Q: What is the target, and where is its site?

A: It is a TauD/TfdA family dioxygenase from Verminephrobacter aporrectodeae, possibly a single domain. The site spans helices, strands and loops, mixing hydrophobic and charged residues. All structures and binding effects here are predicted; no binder was made or tested.

Q: Here is the target: MKMNLGNKIDIPVWQASEGISELRAAYRKHGLVMLRNIRSKLEFLNSLSEMGGVYHHPHAEASGLTHVQVVGSSSDHAHAADRNELGLTGMALTPHSDRSSMTLPPEFLAFWIESQSCIGGASTFVDGHRLIEEMSAHEPEAVQVLTRPKSVVFKSEEGLKESSVISLEGDEFLMRFRFDRMVYLSPDVAAVMPKFNALVRQLTMMINLTSGDGYLVNNHRWLHGRTHFAGARSAYRLLMKRPHLSPI

And the starting nanobody: QVQLVESGGGLVQPGGSLRLSCVASGFTFSDDIFATMGWFRQAPGKEREGLSRIALDDGNSTSYSDSVKGRFTISRDNAKNTVYLQMNSLKPEDTAVYYCARSRFTIRTLEDVDYWGQGTQVTVSS

The two are predicted to dock like this:
Amino acid sequence: MKMNLGNKIDIPVWQASEGISELRAAYRKHGLVMLRNIRSKLEFLNSLSEMGGVYHHPHAEASGLTHVQVVGSSSDHAHAADRNELGLTGMALTPHSDRSSMTLPPEFLAFWIESQSCIGGASTFVDGHRLIEEMSAHEPEAVQVLTRPKSVVFKSEEGLKESSVISLEGDEFLMRFRFDRMVYLSPDVAAVMPKFNALVRQLTMMINLTSGDGYLVNNHRWLHGRTHFAGARSAYRLLMKRPHLSPI
Amino acid sequence: QVQLVESGGGLVQPGGSLRLSCVASGFTFSDDIFATMGWFRQAPGKEREGLSRIALDDGNSTSYSDSVKGRFTISRDNAKNTVYLQMNSLKPEDTAVYYCARSRFTIRTLEDVDYWGQGTQVTVSS
């Protein structure tokens, strides 16, 4: 049975001249919003930090921003994979979720390109809801494997998290995924990876961003990444957690 | 075709209780562990608001809005494919049409709901 490819959703666009109510409304649609016309680091921080509380990262500034400044090279960054530093190189980032080794990963990931003079570097996105719907329809036994508790160990310099690729945090969907040296898979999870990764590739959306543009993504729902690039890019990332509000 | 059918609404005095039921068809609670059932309400002239949700997985996780927490209880019976809302200590401001809702995943906002019931009227007055 062929899987349904090309099921396209319309990703909302938010202009920096709009306000927080418009950003929240756009985010509610699919948990992915394209950001446009953000003119400064401070404008990015102030506008996006209203979505939630800052989720601190050891490489972040005091404000919560992580400066991602890379002069991309085709050749020199093999060692970055061993230290979880691929995001600081021009090398491709395969679809993944951020902070998968943490007890609760951040929900919100905002990314903004301050400036770039590069070739390549498209942002990539995979809707985890769509991924599980397709898996459930065509490979339901694989879904049972992907949801089994403590079937995967996610590593970082800060520690280890035993979990599953897909879980419910309370009643909320949570995807943790990376496919590199920072994860250990149980044998049954490893056996389903060829089908899972093939579907990830089939459902990957590619979006080109230019200077002043970015995105806001639900890191619990979407896998995200970037194609290889050569040249220079200066960008900022902000991780945030859901504010302490009524859940429904 | 998914259908949700509410029942159990009616007229009740302040301080009273009602139990709403929502019978689901077109899917089976035990087969759809990522799905969430919920209750919403809409008073005249107001936006529809979420009240409670329940996960369909074995963990049976529940959540409540601040306006009903402690007074309302969501529950389900997989054998009957039915979700319930037990409403205690009812107040005049609880007067509304009550809707059963389903999402394929969690329910945080109205946009997450893929199927609605027709609604059942609850009126709290002396």

Numbering is sequential along each chain, not by an antibody scheme. The binder's Ile33 grazes target Leu168, and its Arg104 forms a salt bridge with Glu133. With both mutated to Met, is the predicted binder stronger or weaker?

A: Far weaker, so the start remains the incumbent, our best so far. No reliable pose emerges. Losing the charge pair may matter, but neither mutation is isolated.

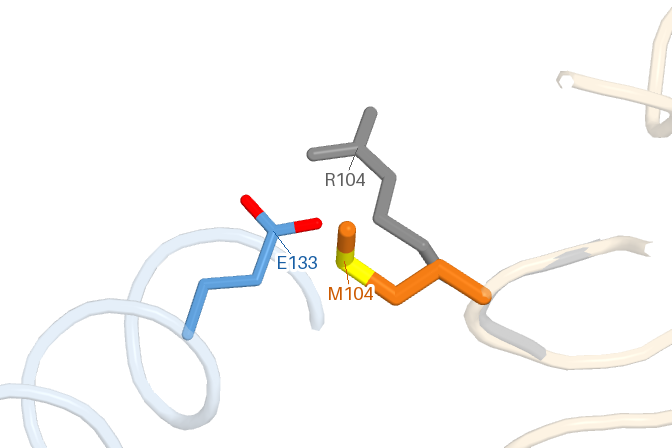
Arg104 to Met, overlaid on the earlier pose, with the old side chain gray, the new one orange and target Glu133 blue. Only one of the repeated predictions is pictured each time, with dashes for its possible hydrogen bonds; the text counts only contacts that most of the models share.

Q: Arg108 in CDR3 forms salt bridges with target Glu107 and Glu172, while lying against like-charged Arg242. Would Arg108 to Thr make the binder better?

A: Probably not; it looks far worse and cannot be placed confidently. Short, neutral threonine presumably cannot replace arginine's reach toward the glutamates.

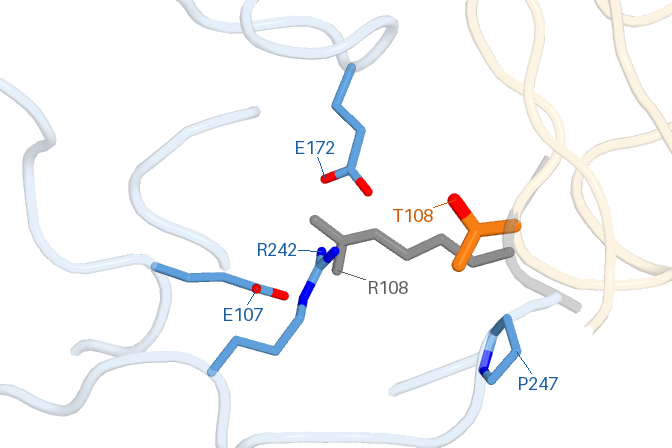
Arg108 to Thr near target Glu107, Glu172 and Arg242.

Q: Phe34 in CDR1 sits among target Ile132, Val143, Thr147, Ile166, Leu168 and Phe173. Arg53 in CDR2 pairs with Asp171 and Glu172. Does Phe34 to Tyr with Arg53 to Gln gain or lose affinity?

A: It loses predicted affinity heavily, with no dependable pose. A hydroxyl in a greasy patch could be costly, as could the lost charge.

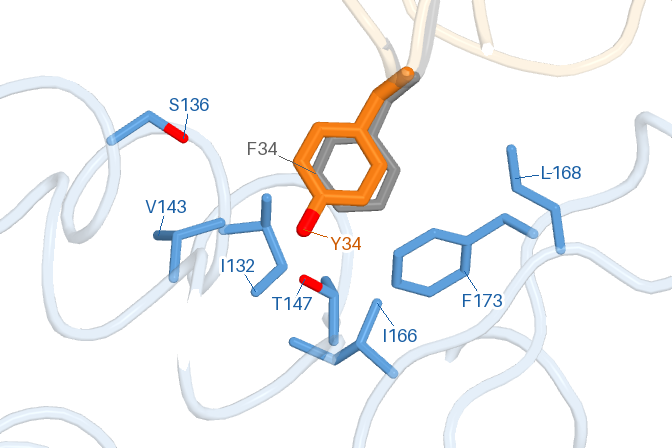
Phe34 to Tyr, overlaid on the earlier pose, among target Ile132, Ile166, Leu168 and Phe173.

Q: Asp57 in CDR2 rests against target Leu168, and Glu111 in CDR3 brushes Arg28. With Asp57 to Asn and Glu111 to Asp, is binding stronger or weaker?

A: Stronger, by prediction, and this design becomes the incumbent. Asn57 keeps Leu168 and hydrogen-bonds to the backbone of target Gly170, while Asp111 grazes Lys29. The binder's Thr106 gains a hydrogen bond to Asp171, and its Ile33 settles against Leu168. A neutral amide may suit this acidic loop, though either mutation could be responsible.

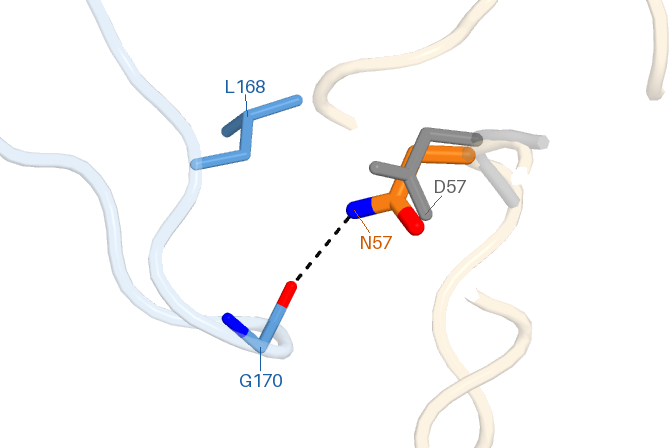
Asp57 to Asn beside target Leu168 and Gly170.

Q: The binder's Arg53 pairs with target Asp171 and Glu172 and touches Ile248. Would Arg53 to Tyr improve things?

A: Probably not; it looks much worse, and the pose is uncertain. A bulky neutral ring seems a poor substitute for a flexible cation beside these acids.

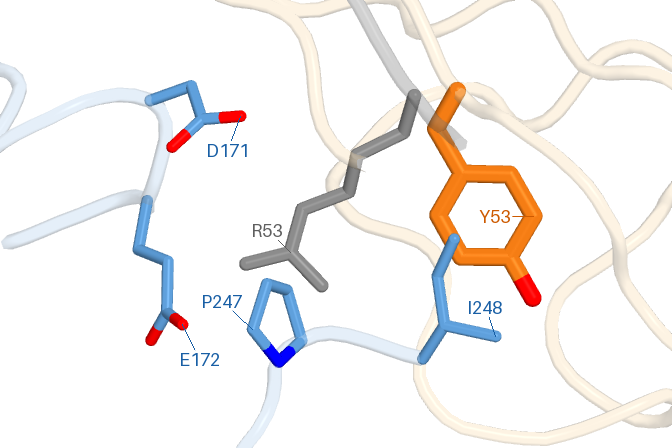
Arg53 to Tyr near target Asp171, Glu172 and Ile248.

Q: The binder's Asn57 contacts target Leu168 and Gly170, and its Arg108 still bridges the glutamates. Does Asn57 to Gly with Arg108 to Lys gain or lose affinity?

A: Predicted affinity falls steeply, leaving no trustworthy pose. Keeping the charge is not enough here. Arginine's shape may matter, or glycine may loosen CDR2.

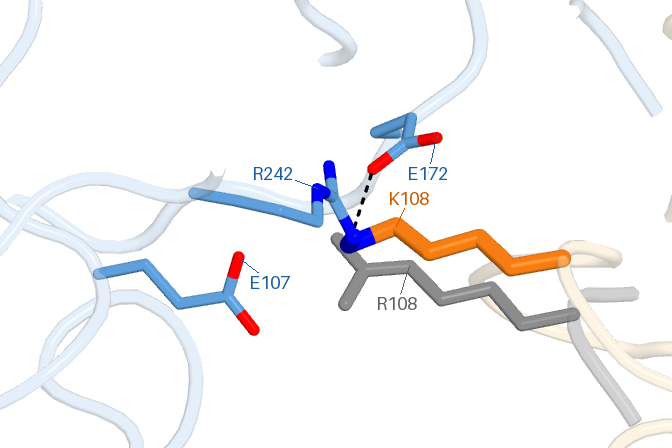
Arg108 to Lys near target Glu107, Glu172 and Arg242.

Q: Take Phe34 to Trp, in the target's hydrophobic patch, with Arg104 to His, at the Glu133 salt bridge. Stronger or weaker?

A: Weaker, as modelled. Trp34 keeps most of the patch but misses Val143, His104 hardly reaches Glu133, and the binder's Ile33 leaves Leu168. Either the larger ring or the lost charge could contribute.

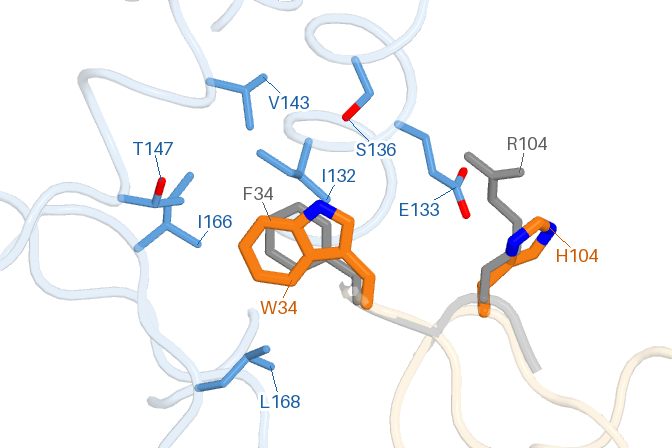
Phe34 to Trp and Arg104 to His, with target Ile132, Glu133, Val143 and Leu168.

Q: Would Arg104 to Tyr alone, at that same salt bridge, make the binder better?

A: Probably not; it looks far worse. Tyrosine still lies against target Glu133, and the binder's Ile33 again leaves Leu168. Packing alone apparently cannot replace arginine in this design.

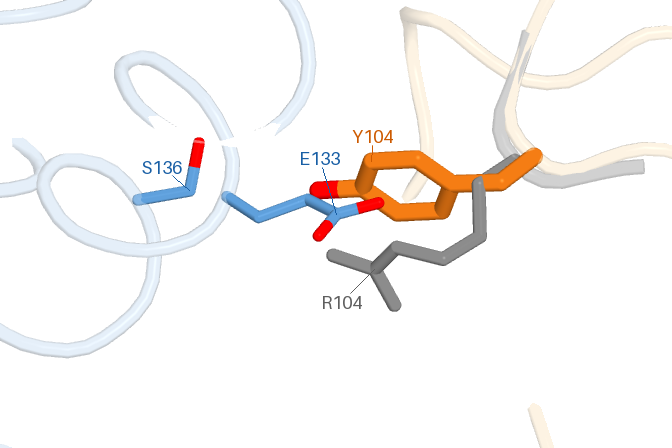
Arg104 to Tyr beside target Glu133 and Ser136.

Q: Thr106 in CDR3 hydrogen-bonds to the side chain and backbone of target Asp171 and touches Glu172. Does Thr106 to Asn gain or lose affinity?

A: It loses predicted affinity. Asn106 only skims those acids, and packing is lost between binder Phe34 and Thr147 and between binder Arg104 and Glu133. Threonine's compact shape and hydroxyl probably fit this loop better.

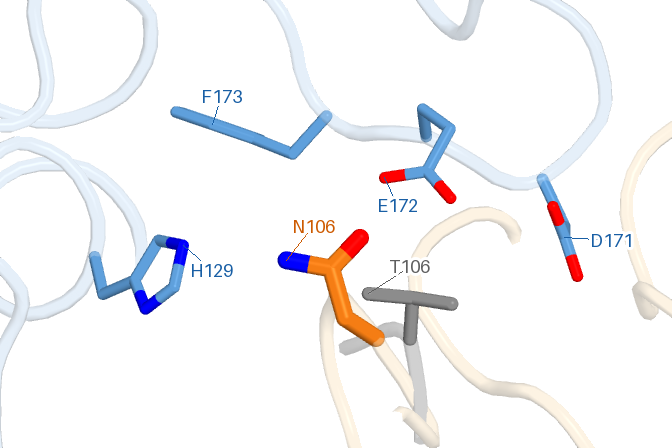
Thr106 to Asn beside target Asp171 and Glu172.

Q: The binder's Ile33 touches target Leu168, and Phe105 in CDR3 lies against His129, Glu133 and Phe173. With Ile33 to Val and Phe105 to Asn, is binding stronger or weaker?

A: Far weaker in the prediction, with no convincing pose. Removing the aromatic surface is a plausible cause, though valine's share is unknown.

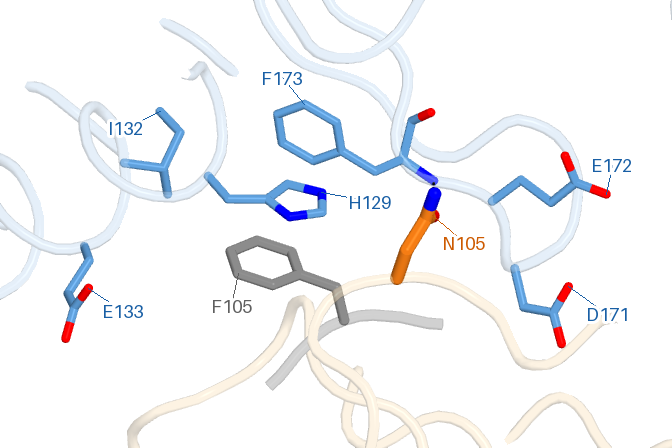
Phe105 to Asn among target His129, Glu133 and Phe173.

Q: Asn60 in CDR2 has no lasting target contact, and the binder's Ile107 in CDR3 grazes target Ile248. Would Asn60 to Gly with Ile107 to Leu help?

A: Probably, yes, and both carry forward. Gly60 only brushes target Asp171, and Leu107 skims Glu172 and Ile248. However, the binder's Asn57 and Ser61 gain hydrogen bonds to Asp171, while its Ile33 and Phe34 shed some packing. Glycine may let CDR2 bend toward the acid, but its effect is not isolated.

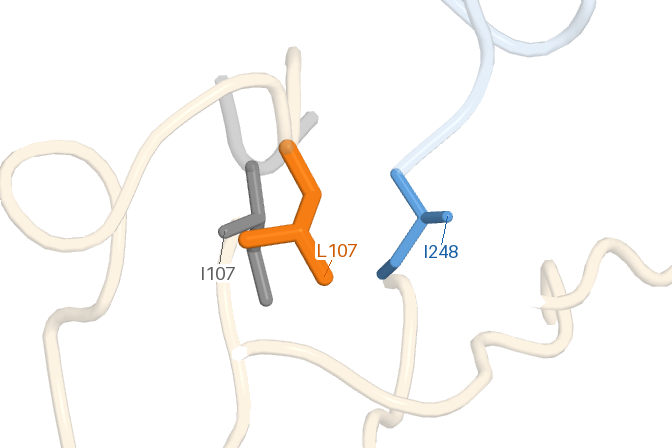
Ile107 to Leu beside target Ile248.

Q: The binder's Arg53 now just rests on target Ile248, while its Arg108 pairs with Glu107 and Glu172. Does mutating both to Asn gain or lose affinity?

A: It loses a great deal of predicted affinity. Asn53 keeps Ile248, but Asn108 merely grazes Pro247, and the binder's Phe105 and Thr106 lose hydrogen bonds. The missing salt bridges may have steadied CDR3.

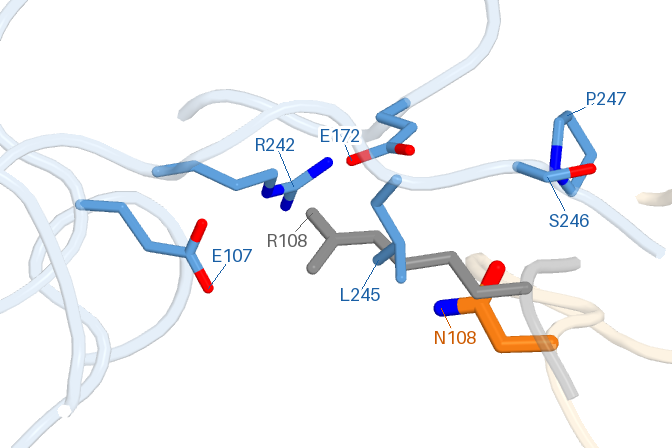
Arg108 to Asn near target Glu107, Glu172 and Pro247.

Q: The binder's Thr106 now hydrogen-bonds to target Glu172, a partner it shares with Arg108. With Thr106 to His and Arg108 to Tyr, stronger or weaker?

A: Weaker, by prediction. His106 scarcely meets target His129 and Glu172. Tyr108 hydrogen-bonds to Glu172 and Arg242, perhaps partly compensating for the lost salt bridges.

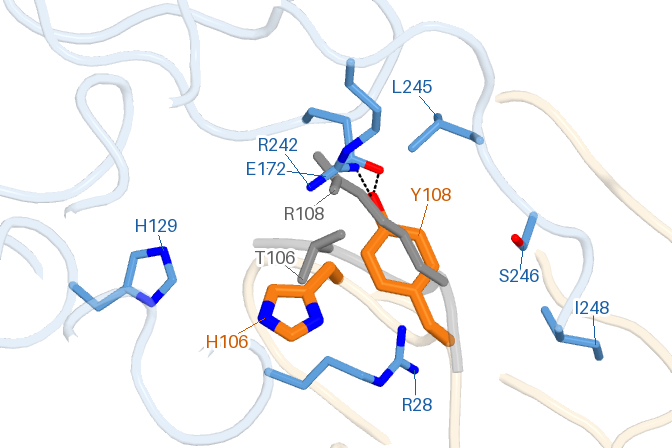
Thr106 to His and Arg108 to Tyr, with target His129, Glu172 and Arg242.

Q: In CDR2, Asn57 and Ser61 both hydrogen-bond to target Asp171, and Asn57 touches Leu168. Would Asn57 to Leu with Ser61 to Gly make the binder better?

A: Probably not; it looks about unchanged, so the incumbent stays. Leu57 lies against target Leu168 and Phe173, and Gly61 makes a backbone hydrogen bond with Gly170. These gains may offset the lost Asp171 bonds and binder Phe105's lost contact with Phe173.

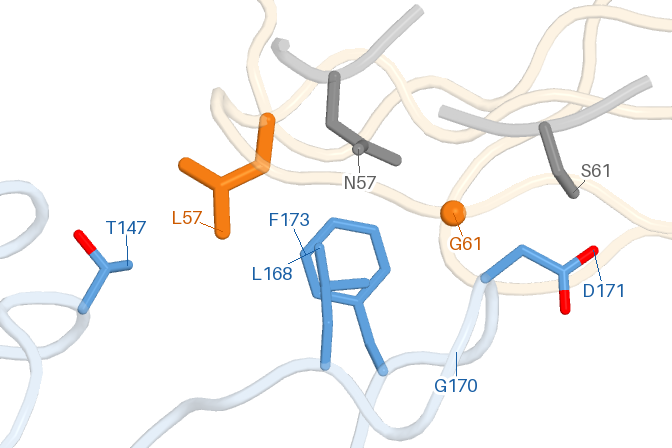
Asn57 to Leu and Ser61 to Gly, with target Leu168, Gly170, Asp171 and Phe173.

Q: Thr36 in CDR1 makes no consistent target contact. Does Thr36 to Ile gain or lose affinity?

A: It gains predicted affinity and becomes the incumbent. Ile36 only brushes target Asp171 and Glu172, but the binder's Arg53 regains its Glu172 salt bridge and bonds to the Gly170 backbone. Meanwhile binder Arg104 loses its Glu133 salt bridge, and binder Ser63 leaves Pro247. Isoleucine may act indirectly by positioning Arg53.

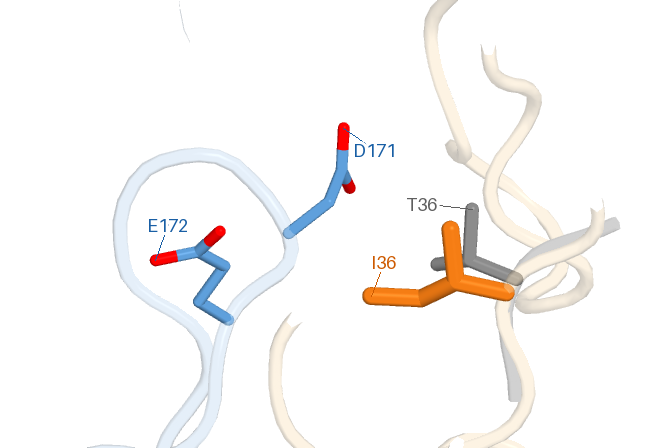
Thr36 to Ile near target Asp171 and Glu172.

Q: Which design is best overall?

A: The one carrying Thr36 to Ile, Asp57 to Asn, Asn60 to Gly, Ile107 to Leu and Glu111 to Asp. It is predicted to bind far better than the start, with a confidently modelled interface.

Its sequence is: QVQLVESGGGLVQPGGSLRLSCVASGFTFSDDIFAIMGWFRQAPGKEREGLSRIALNDGGSTSYSDSVKGRFTISRDNAKNTVYLQMNSLKPEDTAVYYCARSRFTLRTLDDVDYWGQGTQVTVSS

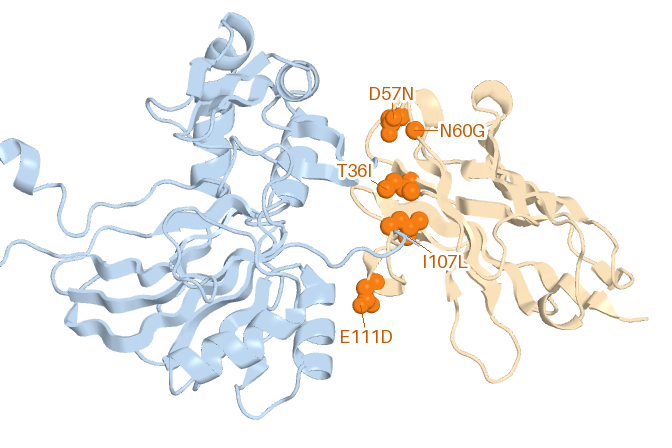
The final complex, with the target pale blue, the binder pale orange and the mutated side chains as orange spheres.

Q: What does this target want from a binder?

A: The predictions favor phenylalanine at binder positions 34 and 105, against the hydrophobic surface around target Ile132 and Phe173, although each was changed only alongside another mutation. Around the target's acidic Asp171 and Glu172, they favor arginine at 53 and 108, compact threonine at 106, and neutral hydrogen-bonding groups at 57 and 61, where leucine with glycine does about as well. Arginine is also preferred at 104, though its salt bridge is absent from the best design.

At the margins, they favor isoleucine at 36 and glycine at 60 together with leucine at 107, despite little direct contact. They argue against replacing those arginines, enlarging Thr106, or putting polar groups where the phenylalanines sit.